User: What is the starting design, and how does it sit on its target?

Target, a bacterial carrier domain-containing protein: MEELLTKVRTAFQSAFSIDPQTVTIDTVPSDVPAWDSMGHVTLASSLEQAFGLTFDVDDLMAMEDVKSICRVVQSKLGQVQRA

Starting 94-residue minibinder: SEEEKALEEFFKELKEFQDEMDEIIKKKGEKPSLEDYEKLRKAIVELVKKTPKSVKKLAKKYALAFFYFLLLQHGLSKEEAKKLTDKLKKLINQ

In silico complex, binder last:
């Protein structure tokens, strides 16, 4: 979880140019001004880069907050390991 | 690269769509109507159609995510946003 959150924070820094330490498991879009509709797309791109993953539409739509992002990433990493 | 430039132009056009919808809310003082979302859906379909083949799969994915979150941002429920996004998904895959 801590390793995963570190990479998520890197993605937020890349996408929104914010201090990654401000991003916690409880962070929601209202906490981050740049995290609007276009921000979701930008962040998704940054997350794919940070984790070396490819997200499908359902994955992206599930990324509603940091907690949800972590859940989606964990699930995708589990899928890659089983494949 | 040519692919990077194509994606940059695609994202630029999505941002313009977001700005247009935000302007509608500002002028009306209300949420966009179903008619406004239908115009946006048609515009997104045209944007995906003109997007180069090399990046079209990626463009479709991001367009759907953008539309879904835009609907949520403007106050639609997850159920409503998903329903309208599924409609867009069918149209861009025709």
């Amino acid at each position: 979880m801590e390793e995963l959150l570190t990479k998520v924070r890197t993605a937020f820094q890349s996408a929104f140019s914010i201090d990654p330490q401000t991003v916690t498991i409880d962070t929601v879009p209202s906490d981050v001004p740049a995290w609007d509709s276009m921000g979701h797309v930008t962040l998704a791109s940054s997350l794919e880069q940070a984790f070396g993953l490819t997200f499908d539409v359902d994955d992206l739509m599930a990324m509603e907050d940091v907690k949800s992002i972590c859940r989606v990433v964990q699930s995708k990493l589990g899928q890659v390991q089983r494949a | 690269s040519e692919e990077e430039k194509a994606l940059e132009e695609f994202f630029k056009e999505l941002k313009e769509f977001q700005d247009e919808m935000d302007e509608i809310i500002k002028k009306k003082g209300e949420k966009p109507s179903l008619e406004d979302y239908e115009k946006l859906r048609k515009a997104i379909v045209e944007l995906v159609k003109k997007t180069p083949k090399s990046v079209k799969k990626l463009a479709k994915k991001y367009a759907l995510a953008f539309f879904y979150f835009l609907l949520l941002q403007h106050g639609l429920s997850k159920e409503e946003a998903k329903k309208l996004t599924d409609k867009l998904k069918k149209l861009i895959n025709q």

Reply: The binder lies across a mostly helical face of the target. Its first helix meets the target's Asp36, Met38 and Val41. Its third helix runs from Ser37 and His40 to Glu48, Val57, Leu60 and Met61, and its fourth reaches Met61 and Glu64. All structures and binding effects here are predicted by computation, and none is an experimental finding.

User: What does Phe66Val/Leu70Arg do to the binder?

Reply: Predicted affinity falls. In helix 3, Val66 still touches the target's Ser37 and Met38, and Arg70 adds a salt bridge to Asp36. However, position 70 loses its backbone hydrogen bond to Ser37, and the binder's Phe11 leaves Met38. Thinner nonpolar packing may outweigh the new charge pair.

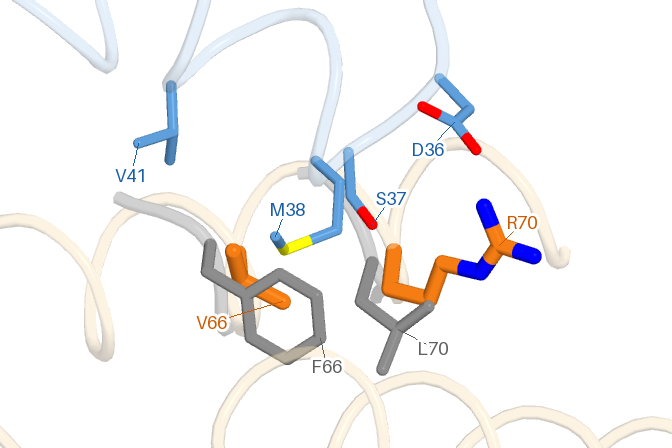
Phe66Val/Leu70Arg near the target's Asp36, Ser37 and Met38, with old side chains gray, new ones orange and target residues blue. The close-ups each come from a single predicted structure, whose polar contacts are dashed; some don't hold up in repeat predictions, and the text doesn't count them.

User: And Phe66His/Phe69Met/Leu70Met?

Reply: This variant is predicted to bind more weakly than the start. His66 extends to the target's Val41, but Met69 gives up Leu60 and Met61, and Met70 only grazes Ser37. Losing the ring that spans the target's His40 and Met61 is one plausible cause.

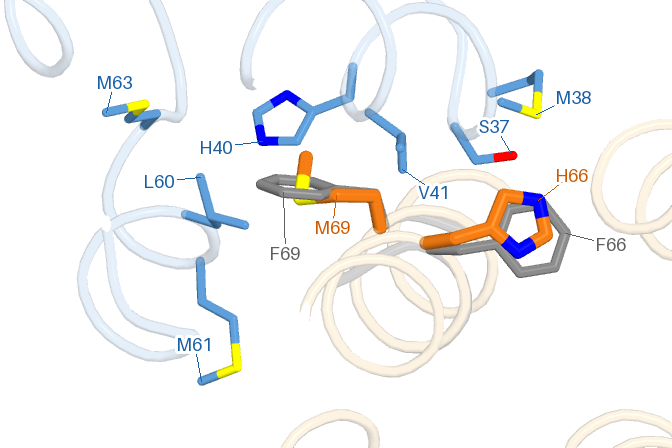
Phe69Met and Phe66His with the target's Ser37, Met38, His40, Leu60 and Met61.

User: How does Glu16Lys/Gln18Arg/Leu58Ala fare?

Reply: Predicted affinity rises, making this the current lead. Only position 18, in helix 1, contacts the target. Glutamine there hydrogen-bonds to Asp36 and the Met38 backbone, whereas arginine forms a salt bridge with Asp36 and lies against Met38. Pairing with that acid may help, although the other substitutions could contribute and some hydrogen bonding to the target's Ser37 is lost.

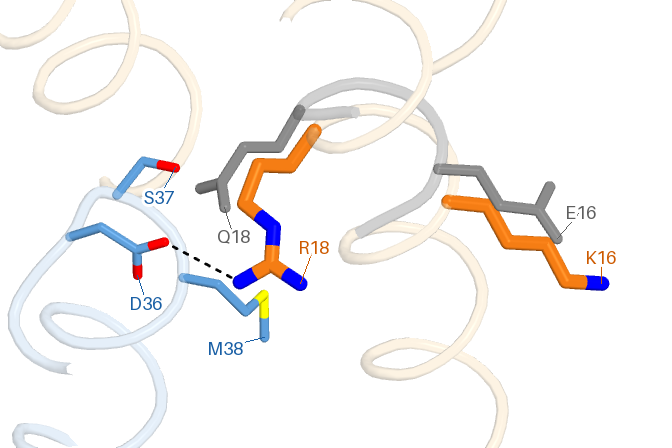
Gln18Arg and Glu16Lys, with the target's Asp36, Ser37 and Met38.

User: What about Arg18Lys/Phe66Tyr/Gln73His on that lead?

Reply: It is predicted to destabilize the complex. Lys18 keeps the salt bridge to the target's Asp36 but leaves Met38, while Tyr66 has the same partners as phenylalanine. His73 trades a hydrogen bond to the Ser37 backbone for one to His40. Keeping the charge pair seems insufficient to offset the other changes.

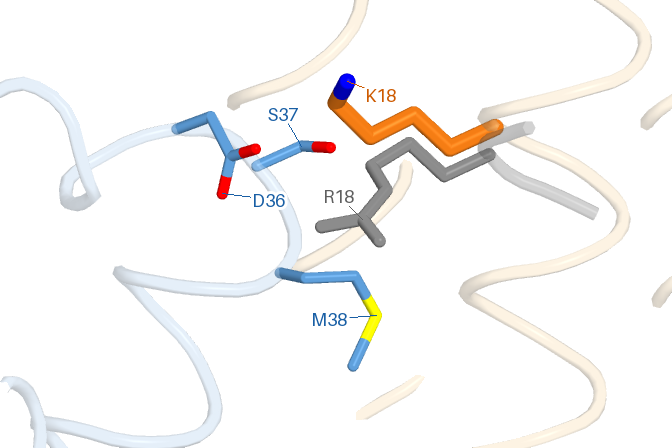
Arg18Lys beside the target's Asp36, Ser37 and Met38.

User: What happens with Ile24Phe/Ala65Val?

Reply: The binder is predicted to bind more tightly, and this becomes the current lead. Position 24 has no lasting target contact. Val65, in helix 3, meets the target's Leu60 as alanine does, while the binder's Tyr62 and Phe69 withdraw from that leucine. The larger side chain may fill this nonpolar spot better, though its effect cannot be separated from that of Phe24.

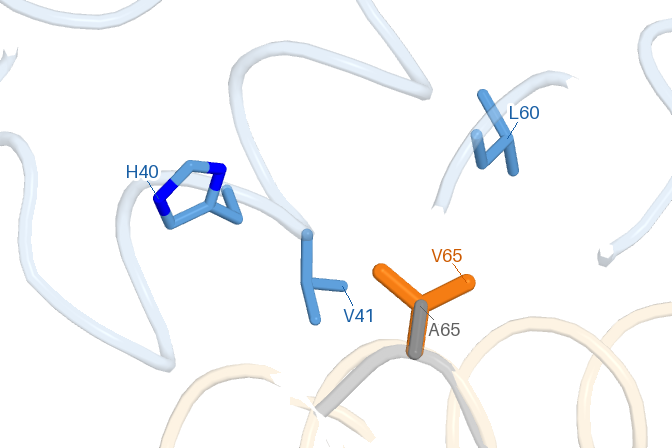
Ala65Val facing the target's His40, Val41 and Leu60.

User: And Arg18Met/Phe66Tyr/Leu70His?

Reply: Predicted affinity falls sharply. Uncharged Met18 loses the target's Asp36 and Met38, and His70 hardly reaches Ser37, though Tyr66 adds Val41. Leaving Asp36 without its polar partner probably accounts for part of the drop.

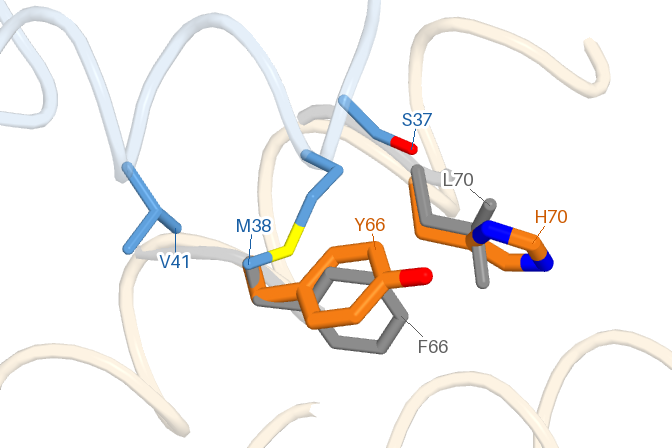
Phe66Tyr and Leu70His near the target's Ser37, Met38 and Val41.

User: What does Ile25Val/Lys50Ser do?

Reply: Predicted affinity is essentially unchanged, so the current lead stays. These positions, in helices 1 and 2, have no stable contact with the target before or after.

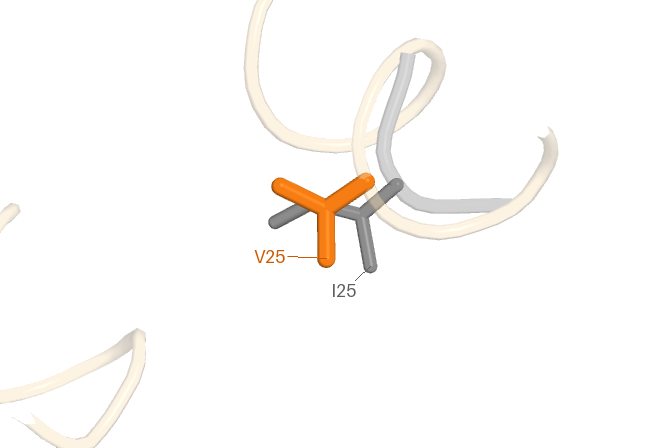
Ile25Val, with no target residue near enough to draw.

User: What about Glu9Lys/Arg18Gln/Val65Ile?

Reply: It is predicted to bind about as tightly as the current lead and is not carried forward. Lys9 is off the interface. Gln18 replaces the salt bridge with hydrogen bonds to the target's Asp36, Ser37 and Met38 backbone, and Ile65 reaches Val41 as well as Leu60. Either glutamine serves about as well as arginine, or the other substitutions make up the difference.

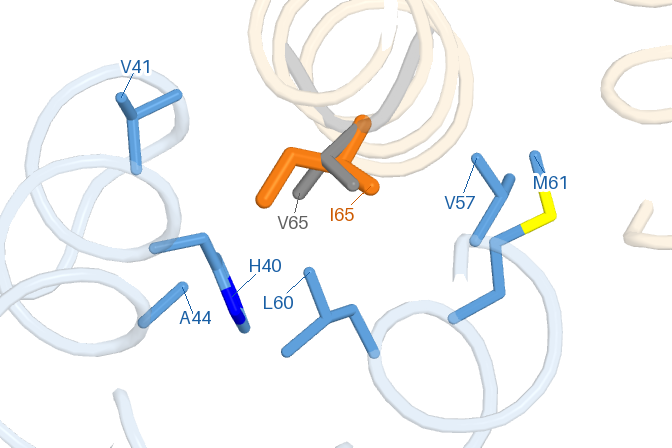
Val65Ile among the target's His40, Val41, Ala44 and Leu60.

User: How does Leu14Trp/Lys61Leu/Leu64Tyr compare?

Reply: It is predicted to destabilize the complex severely. Trp14 and Tyr64 keep their respective target partners, Met38 and Val57. Leu61 stays against Val57 and Leu60 but cannot reproduce the lysine's salt bridge to Glu48 or its hydrogen bond to the Phe55 backbone. Losing that anchor in helix 3 is the likeliest cause, though the bulkier rings may also fit poorly.

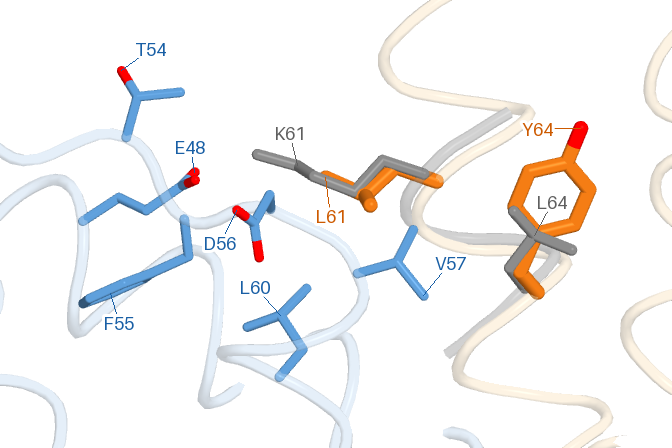
Lys61Leu and Leu64Tyr by the target's Glu48, Phe55, Val57 and Leu60.

User: And Lys57Pro/Phe66Leu?

Reply: Predicted affinity holds steady, and the current lead is kept. The binder's position 57 is outside the interface. Leu66 retains the target's Ser37 and Met38 and adds Val41, suggesting that a sizeable aliphatic side chain can stand in for the ring.

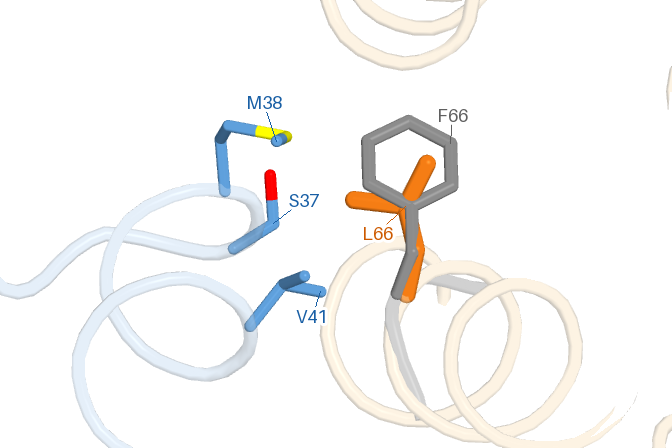
Phe66Leu against the target's Ser37, Met38 and Val41.

User: What comes of Glu3Pro/Ala6Leu/Leu71Ser?

Reply: This variant is predicted to stabilize the complex and becomes the current lead. None of these positions, in helices 1 and 3, makes steady contact with the target. The binder's Phe69 now also touches the target's Ser37, but it does so in some weaker variants too, so the contacts do not explain the gain.

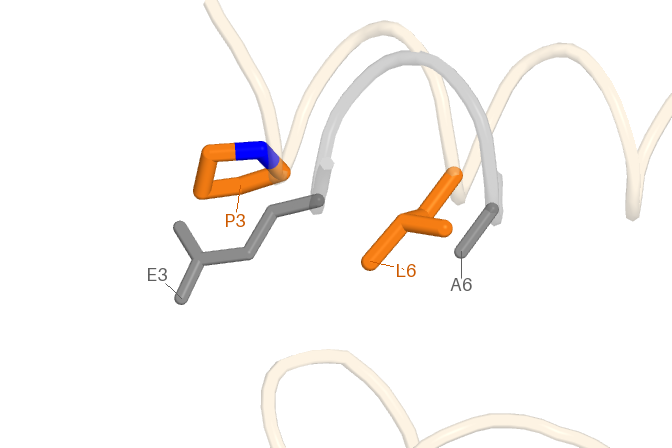
Glu3Pro and Ala6Leu, with no target residue within drawing range.

User: What about Glu8Gln/Ala43Lys/Gln94Ser?

Reply: There is no real change in predicted affinity, and the current lead stands. These residues, in helix 1, helix 2 and the tail, neither make nor break target contacts.

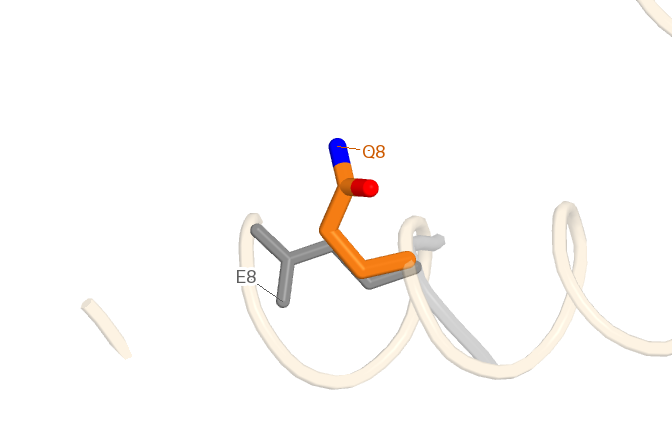
Glu8Gln, with no target residue close enough to show.

User: And Phe66Leu/Glu79Lys?

Reply: The variant is predicted to bind much like the current lead, which is retained. Lys79, in helix 4, does not engage the target. Leu66 again adds the target's Val41 to Ser37 and Met38, while the binder's Arg18 slips off Met38. Leucine looks tolerated here, without an advantage.

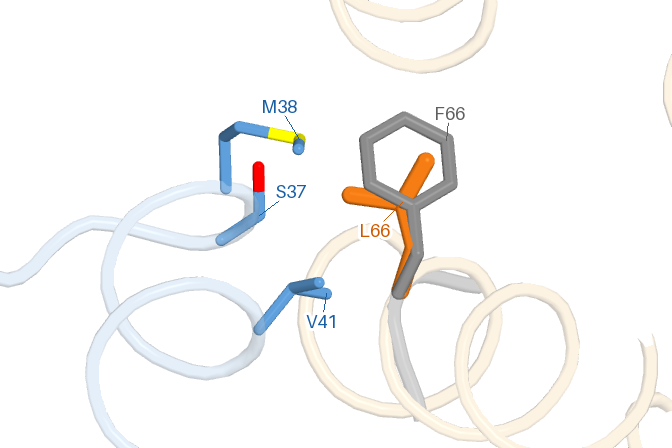
Phe66Leu alongside the target's Ser37, Met38 and Val41.

User: What does Leu14Ser/Phe69Gln/Gln73Tyr do?

Reply: Predicted affinity falls steeply. Ser14 still touches the target's Met38 but offers little nonpolar surface. Gln69 keeps Ser37 and His40 while losing Met61, and Tyr73 loses the hydrogen bond to the Ser37 backbone without finding another partner. Any of these could contribute.

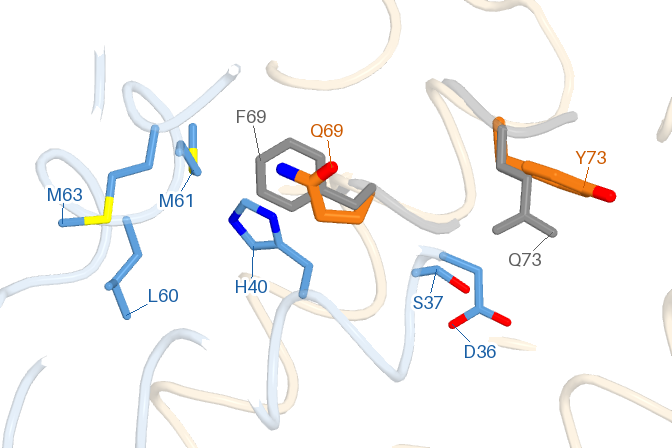
Phe69Gln and Gln73Tyr near the target's Ser37, His40 and Met61.

User: How about Tyr68Phe/Phe69Pro?

Reply: The binder is predicted to bind far more weakly. Phe68 preserves the tyrosine's contact with the target's Met61, whereas Pro69 loses Met61 and touches only Ser37 and His40. Proline also lacks the backbone NH that a helix relies on, so it may distort helix 3 besides removing the ring.

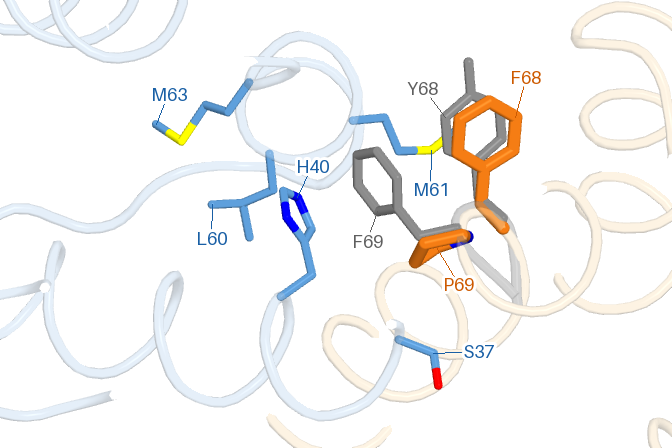
Phe69Pro and Tyr68Phe with the target's Ser37, His40 and Met61.

User: And Phe11Asp/Arg18Asn/Lys82Arg?

Reply: Predicted affinity falls. Asp11 keeps the target's Met38 but loses Val41 and Ser45. Asn18 hydrogen-bonds to Asp36 and Ser37 in place of the salt bridge, and Arg82 gains a salt bridge to Asp58 while staying on Met61. Putting a charge where a ring covers nonpolar surface plausibly costs more than the new pair returns.

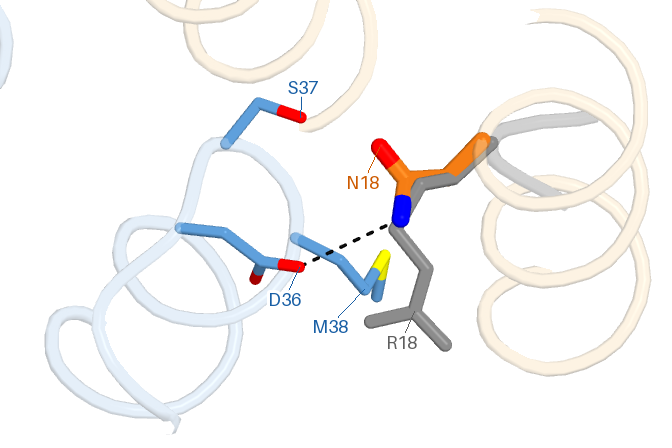
Arg18Asn beside the target's Asp36, Ser37 and Met38.

User: Which design comes out best overall?

Reply: It is the one combining Glu16Lys/Gln18Arg/Leu58Ala, Ile24Phe/Ala65Val and Glu3Pro/Ala6Leu/Leu71Ser. It is predicted to bind far more tightly than the start, with a confidently modelled interface.

Its sequence: SEPEKLLEEFFKELKKFRDEMDEFIKKKGEKPSLEDYEKLRKAIVELVKKTPKSVKKAAKKYALVFFYFLSLQHGLSKEEAKKLTDKLKKLINQ

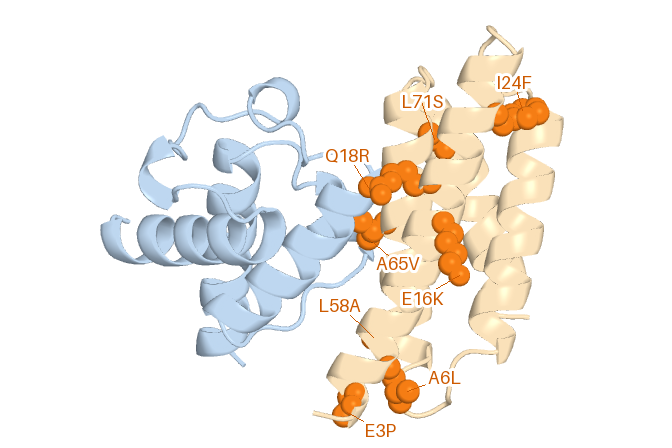
The whole final complex, with the target pale blue, the binder pale orange and side chains that differ from the start as orange spheres.

User: What does this target want from a binder?

Reply: The predictions favor nonpolar cover with polar anchors around it, though every variant combines substitutions, so single-position preferences are inferences. The binder's Phe11, Leu14 and Phe66 cover the target's Met38, with leucine also acceptable at 66. Valine or isoleucine at 65 suits the target's Leu60, and the binder's Leu64 and Tyr68 meet Val57 and Met61. Phenylalanine is favored at 69, spanning the target's His40 and Met61; every variant replacing it loses that reach and is predicted to bind more weakly.

Among polar contacts, the predictions favor arginine or glutamine at 18 for the target's Asp36, lysine at 61 for Glu48 and the Phe55 backbone, and glutamine at 73 for the Ser37 backbone. The binder's Tyr62 and Lys78 also pair with the target's Glu48 and Glu64, but are never varied.

The predictions argue against nonpolar residues at 18 or 61, small polar or charged ones at 11 or 14, and proline at 69. Variants putting valine, histidine or tyrosine at 66, or replacing Leu70 or Gln73, also fare worse, and an added salt bridge does not guarantee a gain.